Designing a nanobody against a cupin domain protein

The target is a cupin type-2 domain-containing protein from the TACK group of archaea, and the sequence used here may be just one domain of it.

Target sequence: MQVSKGPDPATVASNVYTLLMENDRVRVFDVHFKPGATAKMHWHPDHLGYVLKGGKLELTMKDGTINKLEVSTGKTFFLESQTHEAVNTGKTDVHLIVTELKR

Starting nanobody (VHH): EVQLVESGGGLVQPGGSLRLSCTTSTSLSSFLLLGWYRQAPGKQRELVASIYGNGRTYYADSMKGRFTISRDNARNTVFLEMNNLTTEDTAVYYCNALRLTRSGPFEAYWGQGTQVTVSS

Co-folded model of the target and the binder:
Amino acid sequence: MQVSKGPDPATVASNVYTLLMENDRVRVFDVHFKPGATAKMHWHPDHLGYVLKGGKLELTMKDGTINKLEVSTGKTFFLESQTHEAVNTGKTDVHLIVTELKR
Amino acid sequence: EVQLVESGGGLVQPGGSLRLSCTTSTSLSSFLLLGWYRQAPGKQRELVASIYGNGRTYYADSMKGRFTISRDNARNTVFLEMNNLTTEDTAVYYCNALRLTRSGPFEAYWGQGTQVTVSS
Repeated sequence: MQVSKGPDPATVASNVYTLLMENDRVRVFDVHFKPGATAKMHWHPDHLGYVLKGGKLELTMKDGTINKLEVSTGKTFFLESQTHEAVNTGKTDVHLIVTELKR
Repeated sequence: EVQLVESGGGLVQPGGSLRLSCTTSTSLSSFLLLGWYRQAPGKQRELVASIYGNGRTYYADSMKGRFTISRDNARNTVFLEMNNLTTEDTAVYYCNALRLTRSGPFEAYWGQGTQVTVSS
């Protein structure tokens, strides 16, 4: 079982994350990055994404490691629990639906 | 099976208006969100507008104040009202719906598209 390990994106990254629904299994967010927008360092449990509008994101992990991602419209991805900052490094919006999995 | 049927496309002069409709075969409440995409000749399909179950809406920047997405739950229909159209709005417009499955992956449903042509 895993408890929260860091800042809540609904609080620290509310410029990007908007809560759409929550139950005992999931939290589902609308995630919208304008060009250059930053979701400040925040923690997720295991989470899924669906890409509404693709683009380029740069994740800076808690240890400083930088992961460059290109996400494609209509694709799904899974990421294990992690703490990262995310920046839209592209010139167009990036828009995702993110589902956090609860235990 | 989920089906989406678009209508309301056509030929219109610059500065004109059109209202697109998308009728679904299931209740709109079964979807996390519905939306409109468009694809102009030679371009990638792009998101135009979305409407969520709670009524929240999103618009791409290029539609700035000209387009309105809305829904009628009783008729299982989503609308796109388009005003002040220009030739750059010429495209096939697609209705899209997204459902969260019980197992976690999203299911995306698409209509066949409706042509909008803006010409002087």

The site lies mostly on the target's strands. It mixes greasy side chains (L20, M21, V26, V28, L48, L52, I97, L101) with G49, Y50 and the polar T18, D30, H32, H95 and T99, while loops contribute R25, T73 and D93. Residues are numbered sequentially along each chain, with no antibody numbering scheme.

Nothing here is measured: every structure and every effect on binding is a prediction. Each variant changes the binder and is compared with the incumbent, the best design up to that point.

1. Problem: Would the T57I variant bind the target less well than the starting design? Solution: No, it is predicted to bind better. Position 57 sits in CDR2 and makes no lasting contact with the target as either threonine or isoleucine, so contacts don't explain the gain. The effect may pass through its binder neighbors, R56 and Y58, which do reach the target. T57I is carried forward.

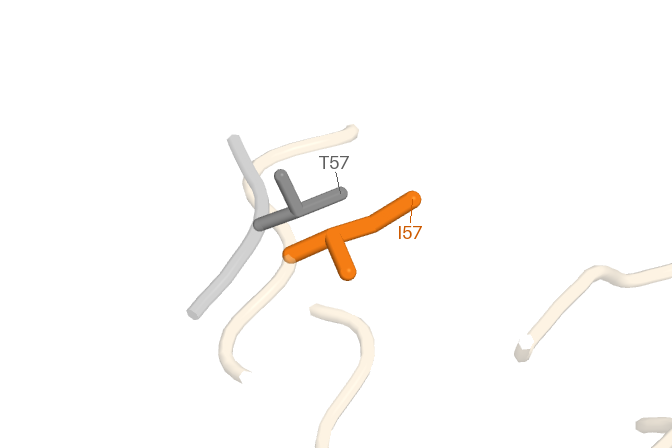
T57I, with no target residue near enough to draw; close-ups show the old side chain in gray, the new one in orange and target residues in blue. Here and below, any dashes link polar atoms that lie close in one sampled model; a bond that most other predictions lack is treated as absent in the text.

2. Problem: Does E107D reduce the binder's affinity for the target? Solution: Yes, predicted affinity falls sharply. E107, in CDR3, has no steady hold on the target, yet with aspartate there the complex can't be modelled reliably. The charge stays and the side chain is just one carbon shorter, so the cause may lie in the loop's own shape. The incumbent stays.

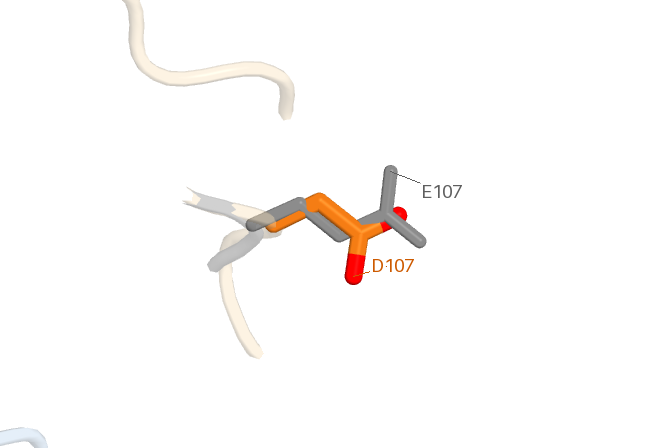
E107D, with no target residue in drawing range.

3. Problem: Does the N54I variant gain or lose affinity? Solution: It is expected to lose affinity. N54 in CDR2 only grazes target L20, whereas isoleucine packs against it, as binder L32 now does too. Elsewhere, binder L33 loses target L52, binder L100 loses target T99, and binder F106 loses target L48. The new greasy contact seems to come at the expense of the wider fit, and the change is dropped.

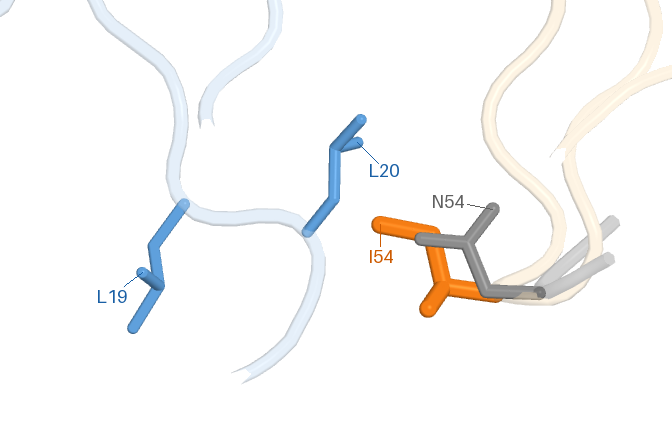
N54I beside target L19 and L20.

4. Problem: What is the expected binding outcome of L33I/Y52V/Y58F? Solution: Probably much weaker binding, and the variant finds no dependable pose. In the incumbent, L33 in CDR1 packs against target L52 and I97. In CDR2, Y52 rests on target L20 and D30 and hydrogen-bonds to D30 and H95, while Y58 leans on target H95. Valine can't supply those hydrogen bonds, which makes it a suspect, but the three changes can't be separated. None is kept.

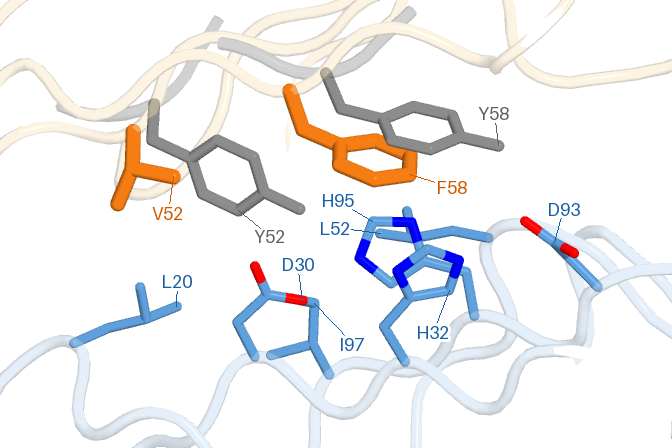
Y52V and Y58F with target L20, D30, H32, L52, D93, H95 and I97.

5. Problem: With L98Q, does the binder become less sticky toward the target? Solution: Yes, it is predicted to be far less sticky. L98 in CDR3 lies against target Y50 and I97, and the glutamine variant has no trustworthy placement. A polar amide is probably a poor partner for an aromatic ring and a hydrocarbon side chain. Leucine stays.

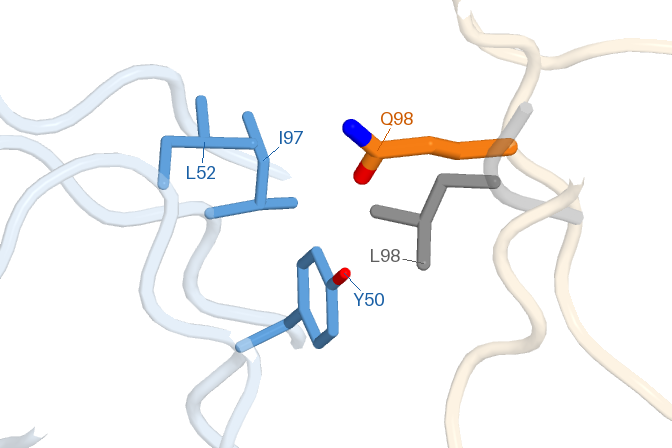
L98Q near target Y50, L52 and I97.

6. Problem: Would the L100F variant bind less well than the incumbent? Solution: Yes, far less well, by prediction. L100 in CDR3 packs against target T99, and with phenylalanine the binding arrangement becomes uncertain. Both residues are hydrophobic, so the trouble may be the size and rigidity of the ring. The incumbent holds.

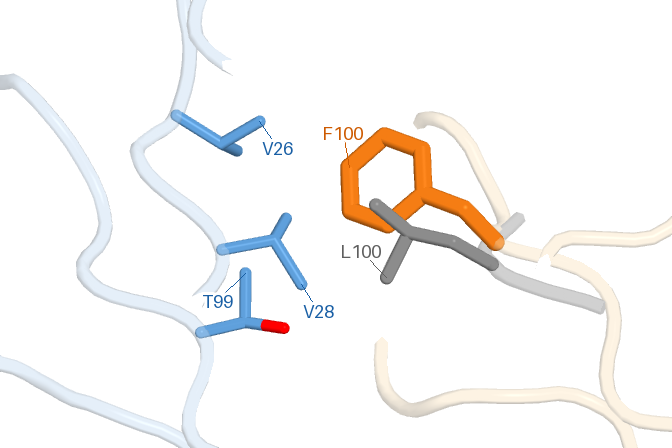
L100F near target V26, V28 and T99.

7. Problem: Does L32Q/Y52R/Y58F reduce affinity? Solution: Yes, computed affinity drops steeply, and no convincing complex emerges. Before the changes, L32 in CDR1 sits on target V28, binder Y52 hydrogen-bonds to target D30 and H95, and binder Y58 packs on H95. Arginine could in principle pair with D30, but nothing here shows it doing so. No single change can be blamed, and all three are discarded.

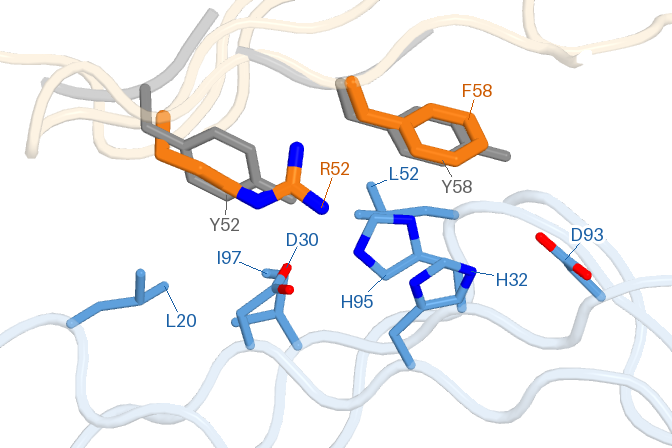
Y52R and Y58F laid onto the earlier design's pose, with target L20, D30, H32, L52, D93, H95 and I97.

8. Problem: Does the L100Y variant gain or lose affinity? Solution: It is predicted to lose a great deal. Leucine's contact with target T99 again gives way to an unreliable model. Tyrosine's hydroxyl offers no rescue, and two aromatic rings with the same result suggest that this spot suits a smaller, aliphatic side chain. L100 remains.

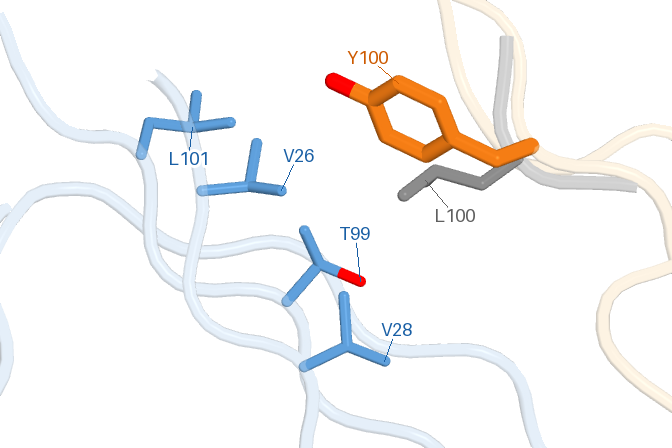
L100Y near target V26, V28, T99 and L101.

9. Problem: What is the expected binding outcome of L28I/L34M/T101L? Solution: Probably much improved binding. Binder positions 28 and 34 are in CDR1 and 101 is in CDR3, and none touches the target consistently before or after. The one contact that differs is a loss, between binder L98 and target I97, so the interface doesn't account for the gain. The changes may help to shape the loops, though this variant can't say which matters. All three enter the incumbent.

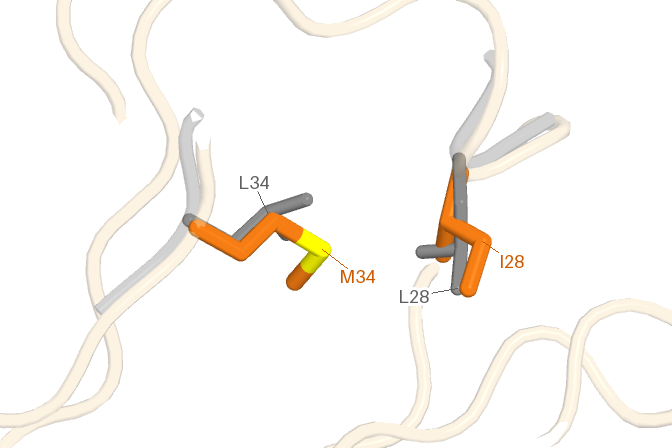
L28I and L34M, with no target residue close enough to show.

10. Problem: With Y58W, does the binder become less sticky? Solution: Yes, it is modelled as less sticky. Y58 in CDR2 packs against both target H32 and H95, while tryptophan keeps only H95. The larger ring system apparently fits the histidine pair less neatly. Tyrosine is retained.

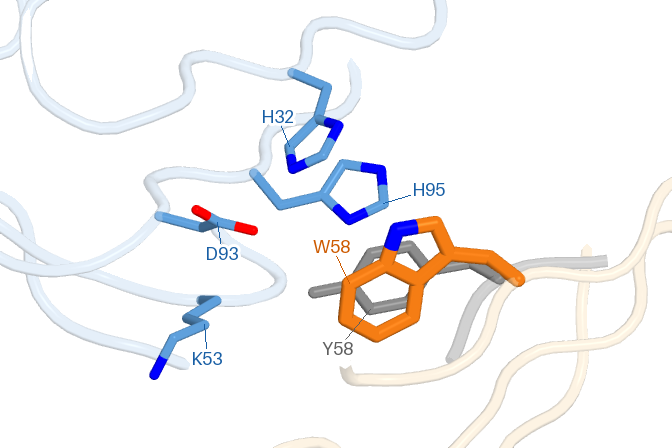
Y58W with target H32, K53, D93 and H95.

11. Problem: Would the G104M variant bind less well than the incumbent? Solution: Yes, it is expected to bind far less well. G104 in CDR3 brushes target V26, L48, T99 and L101. Methionine might look suited to that mostly greasy patch, yet it makes no stable contact, although binder L98 regains target I97. Glycine's lack of a side chain may be what lets the loop lie so close. The change is set aside.

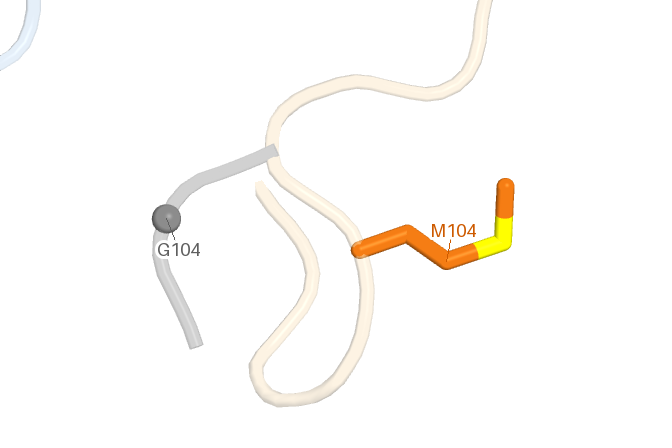
G104M, with the old binder laid onto the new pose and no target residue near enough to draw.

12. Problem: Does E107D reduce affinity when made in the present incumbent? Solution: Yes, predicted affinity again falls a long way. Neither acid at this CDR3 position holds on to the target, but with aspartate, binder L100 comes off target T99. That hints at an indirect disturbance of the loop, which would fit the earlier result too. Glutamate stays.

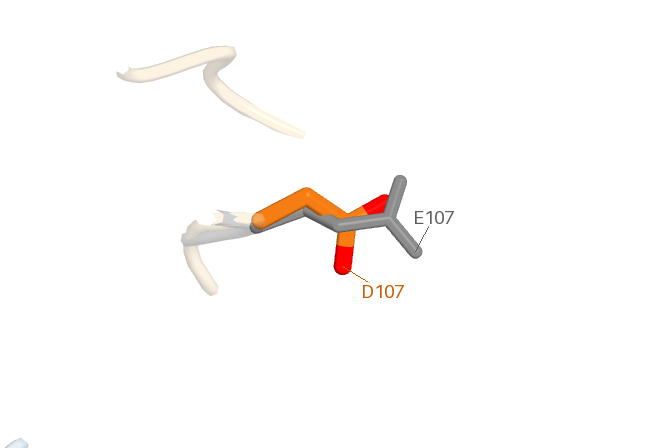
E107D in the newer background, with no target residue in range.

13. Problem: Does the L32E variant gain or lose affinity? Solution: It loses heavily, according to the prediction. L32 in CDR1 packs against target V28 and I97, and the glutamate variant can't be placed with confidence. Burying a charge against those hydrocarbon side chains would mean shedding water with no partner in return, a likely reason for the loss. The incumbent is unchanged.

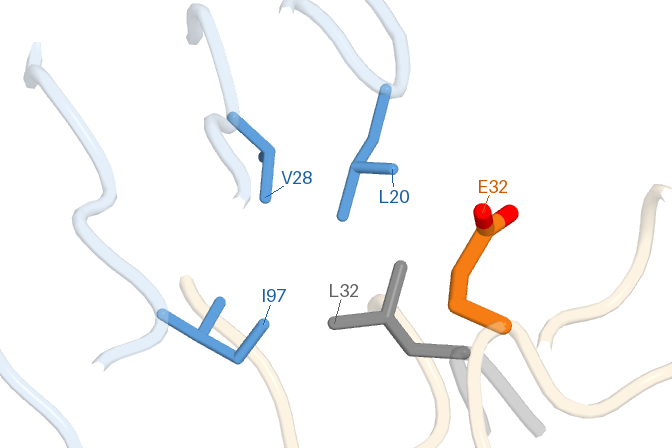
L32E near target L20, V28 and I97.

14. Problem: What is the expected binding outcome of G104R? Solution: Probably greatly diminished binding. Glycine's light touches on target V26, L48, T99 and L101 disappear, and arginine finds no steady partner. Since a greasy side chain and a charged one both fare badly at this CDR3 position, bulk or lost backbone freedom is a likelier cause than charge. G104 is kept.

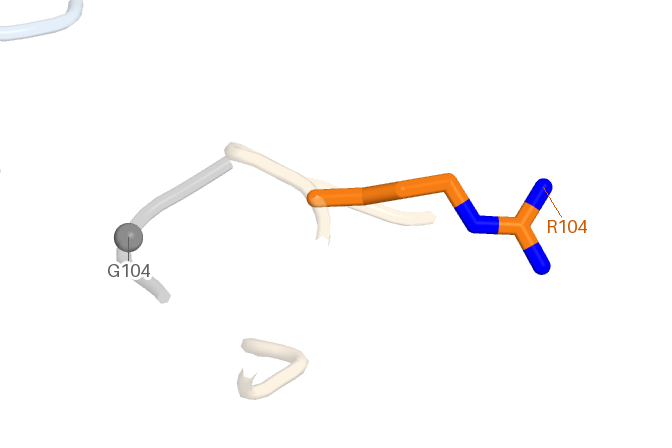
G104R, with the old binder laid onto the new pose and no target residue close enough to appear.

15. Problem: With Y58R, does the binder become less sticky? Solution: Yes, much less sticky in the computation. Tyrosine lies against target H32 and H95, whereas arginine leaves the pose in doubt despite the target's acidic D30 and D93 nearby. Taken with the tryptophan result, this suggests that the histidines favor a ring of about tyrosine's size. Y58 stays.

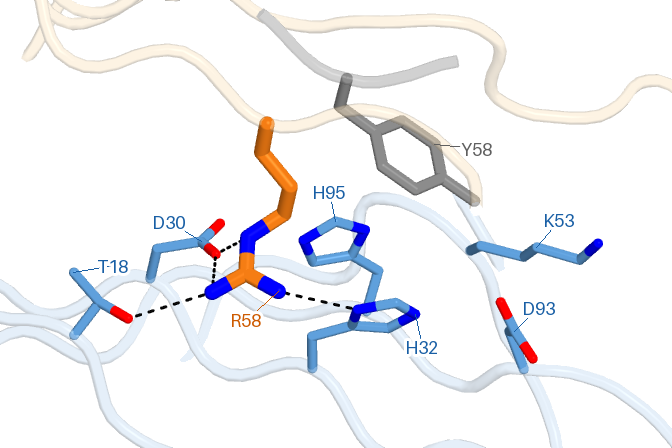
Y58R with target T18, D30, H32, K53, D93 and H95.

16. Problem: Would the P105A variant bind less well than the incumbent? Solution: No, it is predicted to bind better. P105 in CDR3 packs against target L48, which alanine only skims. However, the backbone of binder G104 gains a hydrogen bond to target T99, and binder L100 moves from T99 onto target M21 and V28, while binder L32 leaves V28. Removing proline's rigid ring plausibly lets the loop settle into a better fit. P105A joins the incumbent.

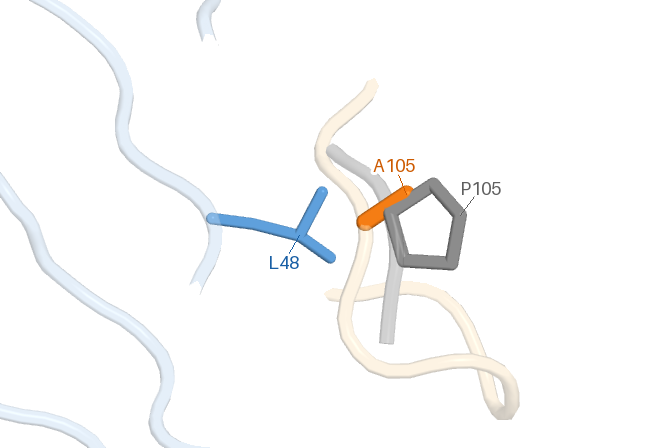
P105A beside target L48.

17. Problem: Does N96D reduce affinity? Solution: No, predicted affinity seems about steady. N96, at the base of CDR3, makes only glancing contact with target Y50, and aspartate makes none that lasts. So slight a contact appears to count for little, and the added charge brings no evident benefit. The incumbent keeps N96.

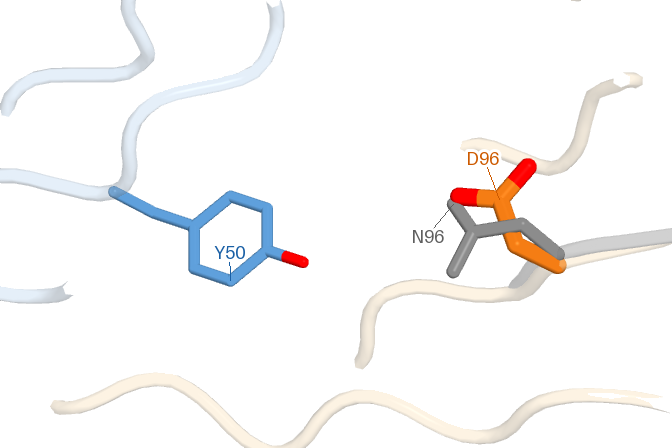
N96D beside target Y50.

18. Problem: Does the I28L variant gain or lose affinity? Solution: Neither; computed affinity is about the same. This restores the starting residue in CDR1, and neither side chain engages the target. It suggests that the gain in variant 9 owes more to L34M, T101L or both, although the background now also includes P105A. I28 stays in place.

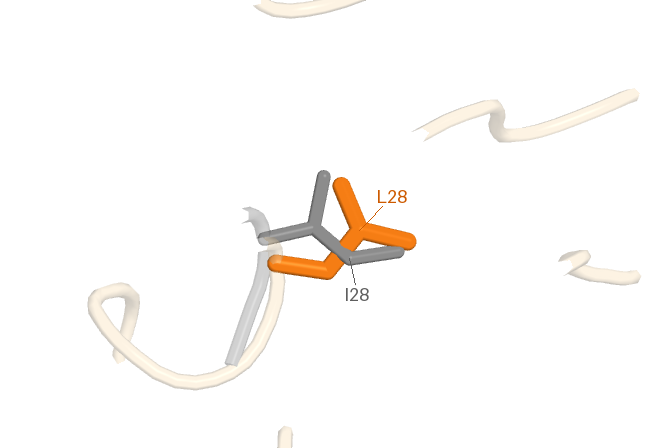
I28L, with no target residue near enough to draw.

19. Problem: What is the expected binding outcome of Y58N/L98K/A108W? Solution: Probably far poorer binding, with no credible pose. In the incumbent, Y58 in CDR2 covers target H32 and H95, and both L98 and A108 in CDR3 pack against target Y50. The variant removes a ring from the histidines and puts a charge and a bulky side chain beside Y50. Any of these could hurt, and none is carried forward.

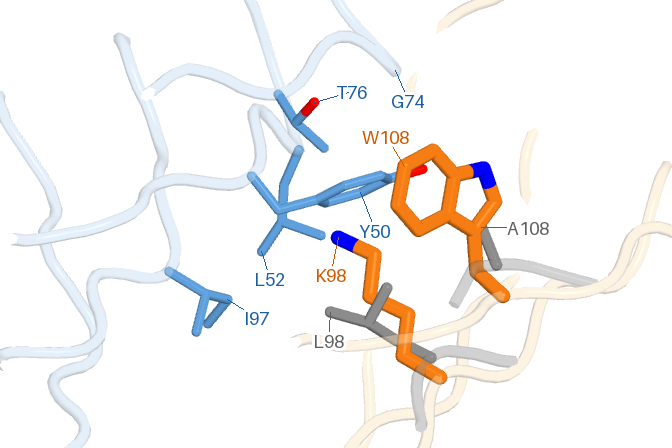
A108W and L98K laid onto the earlier design's pose, with target Y50, L52, G74, T76 and I97.

The best design overall is variant 16, which carries L28I/L34M/T57I/T101L/P105A. It is predicted to bind far better than the starting nanobody, and its interface is modelled with confidence.

Final sequence: EVQLVESGGGLVQPGGSLRLSCTTSTSISSFLLMGWYRQAPGKQRELVASIYGNGRIYYADSMKGRFTISRDNARNTVFLEMNNLTTEDTAVYYCNALRLLRSGAFEAYWGQGTQVTVSS

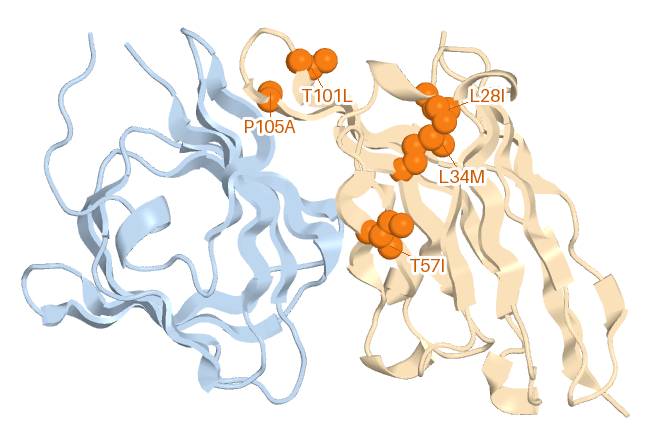
The whole final complex, with the target in pale blue, the binder in pale orange and side chains that differ from the start as orange spheres.

What does this target want from a binder? On its greasy surface, the predictions favor hydrophobic side chains of matching size. Binder L33 covers target L52 and I97, binder L98 and A108 meet target Y50, binder L100 sits on target M21 and V28, and binder F106 spans target L48, G49, Y50 and I97.

On the polar part of the site, the favored design uses tyrosines and an arginine. Binder Y52 hydrogen-bonds to target D30 and H95, binder R56 forms a salt bridge with D30, and binder Y58 packs against target H32 and H95. The binder's framework Y37 hydrogen-bonds to the backbone of target L52, and the backbones of binder R102 and G104 bond to target R25 and T99, respectively. Of these positions, only 58 and 104 are changed singly, so the importance of the others is inferred from their contacts. Like charges remain between binder D61 and target D93, and between binder R102 and target R25, at an untested cost.

The predictions also favor binder residues with little or no direct contact: I57, the M34 and L101 pair, and A105 next to an unchanged G104. They argue against glutamate at binder position 32, isoleucine at 54, tryptophan or arginine at 58, glutamine at 98, aromatic rings at 100, long side chains at 104 and aspartate at 107.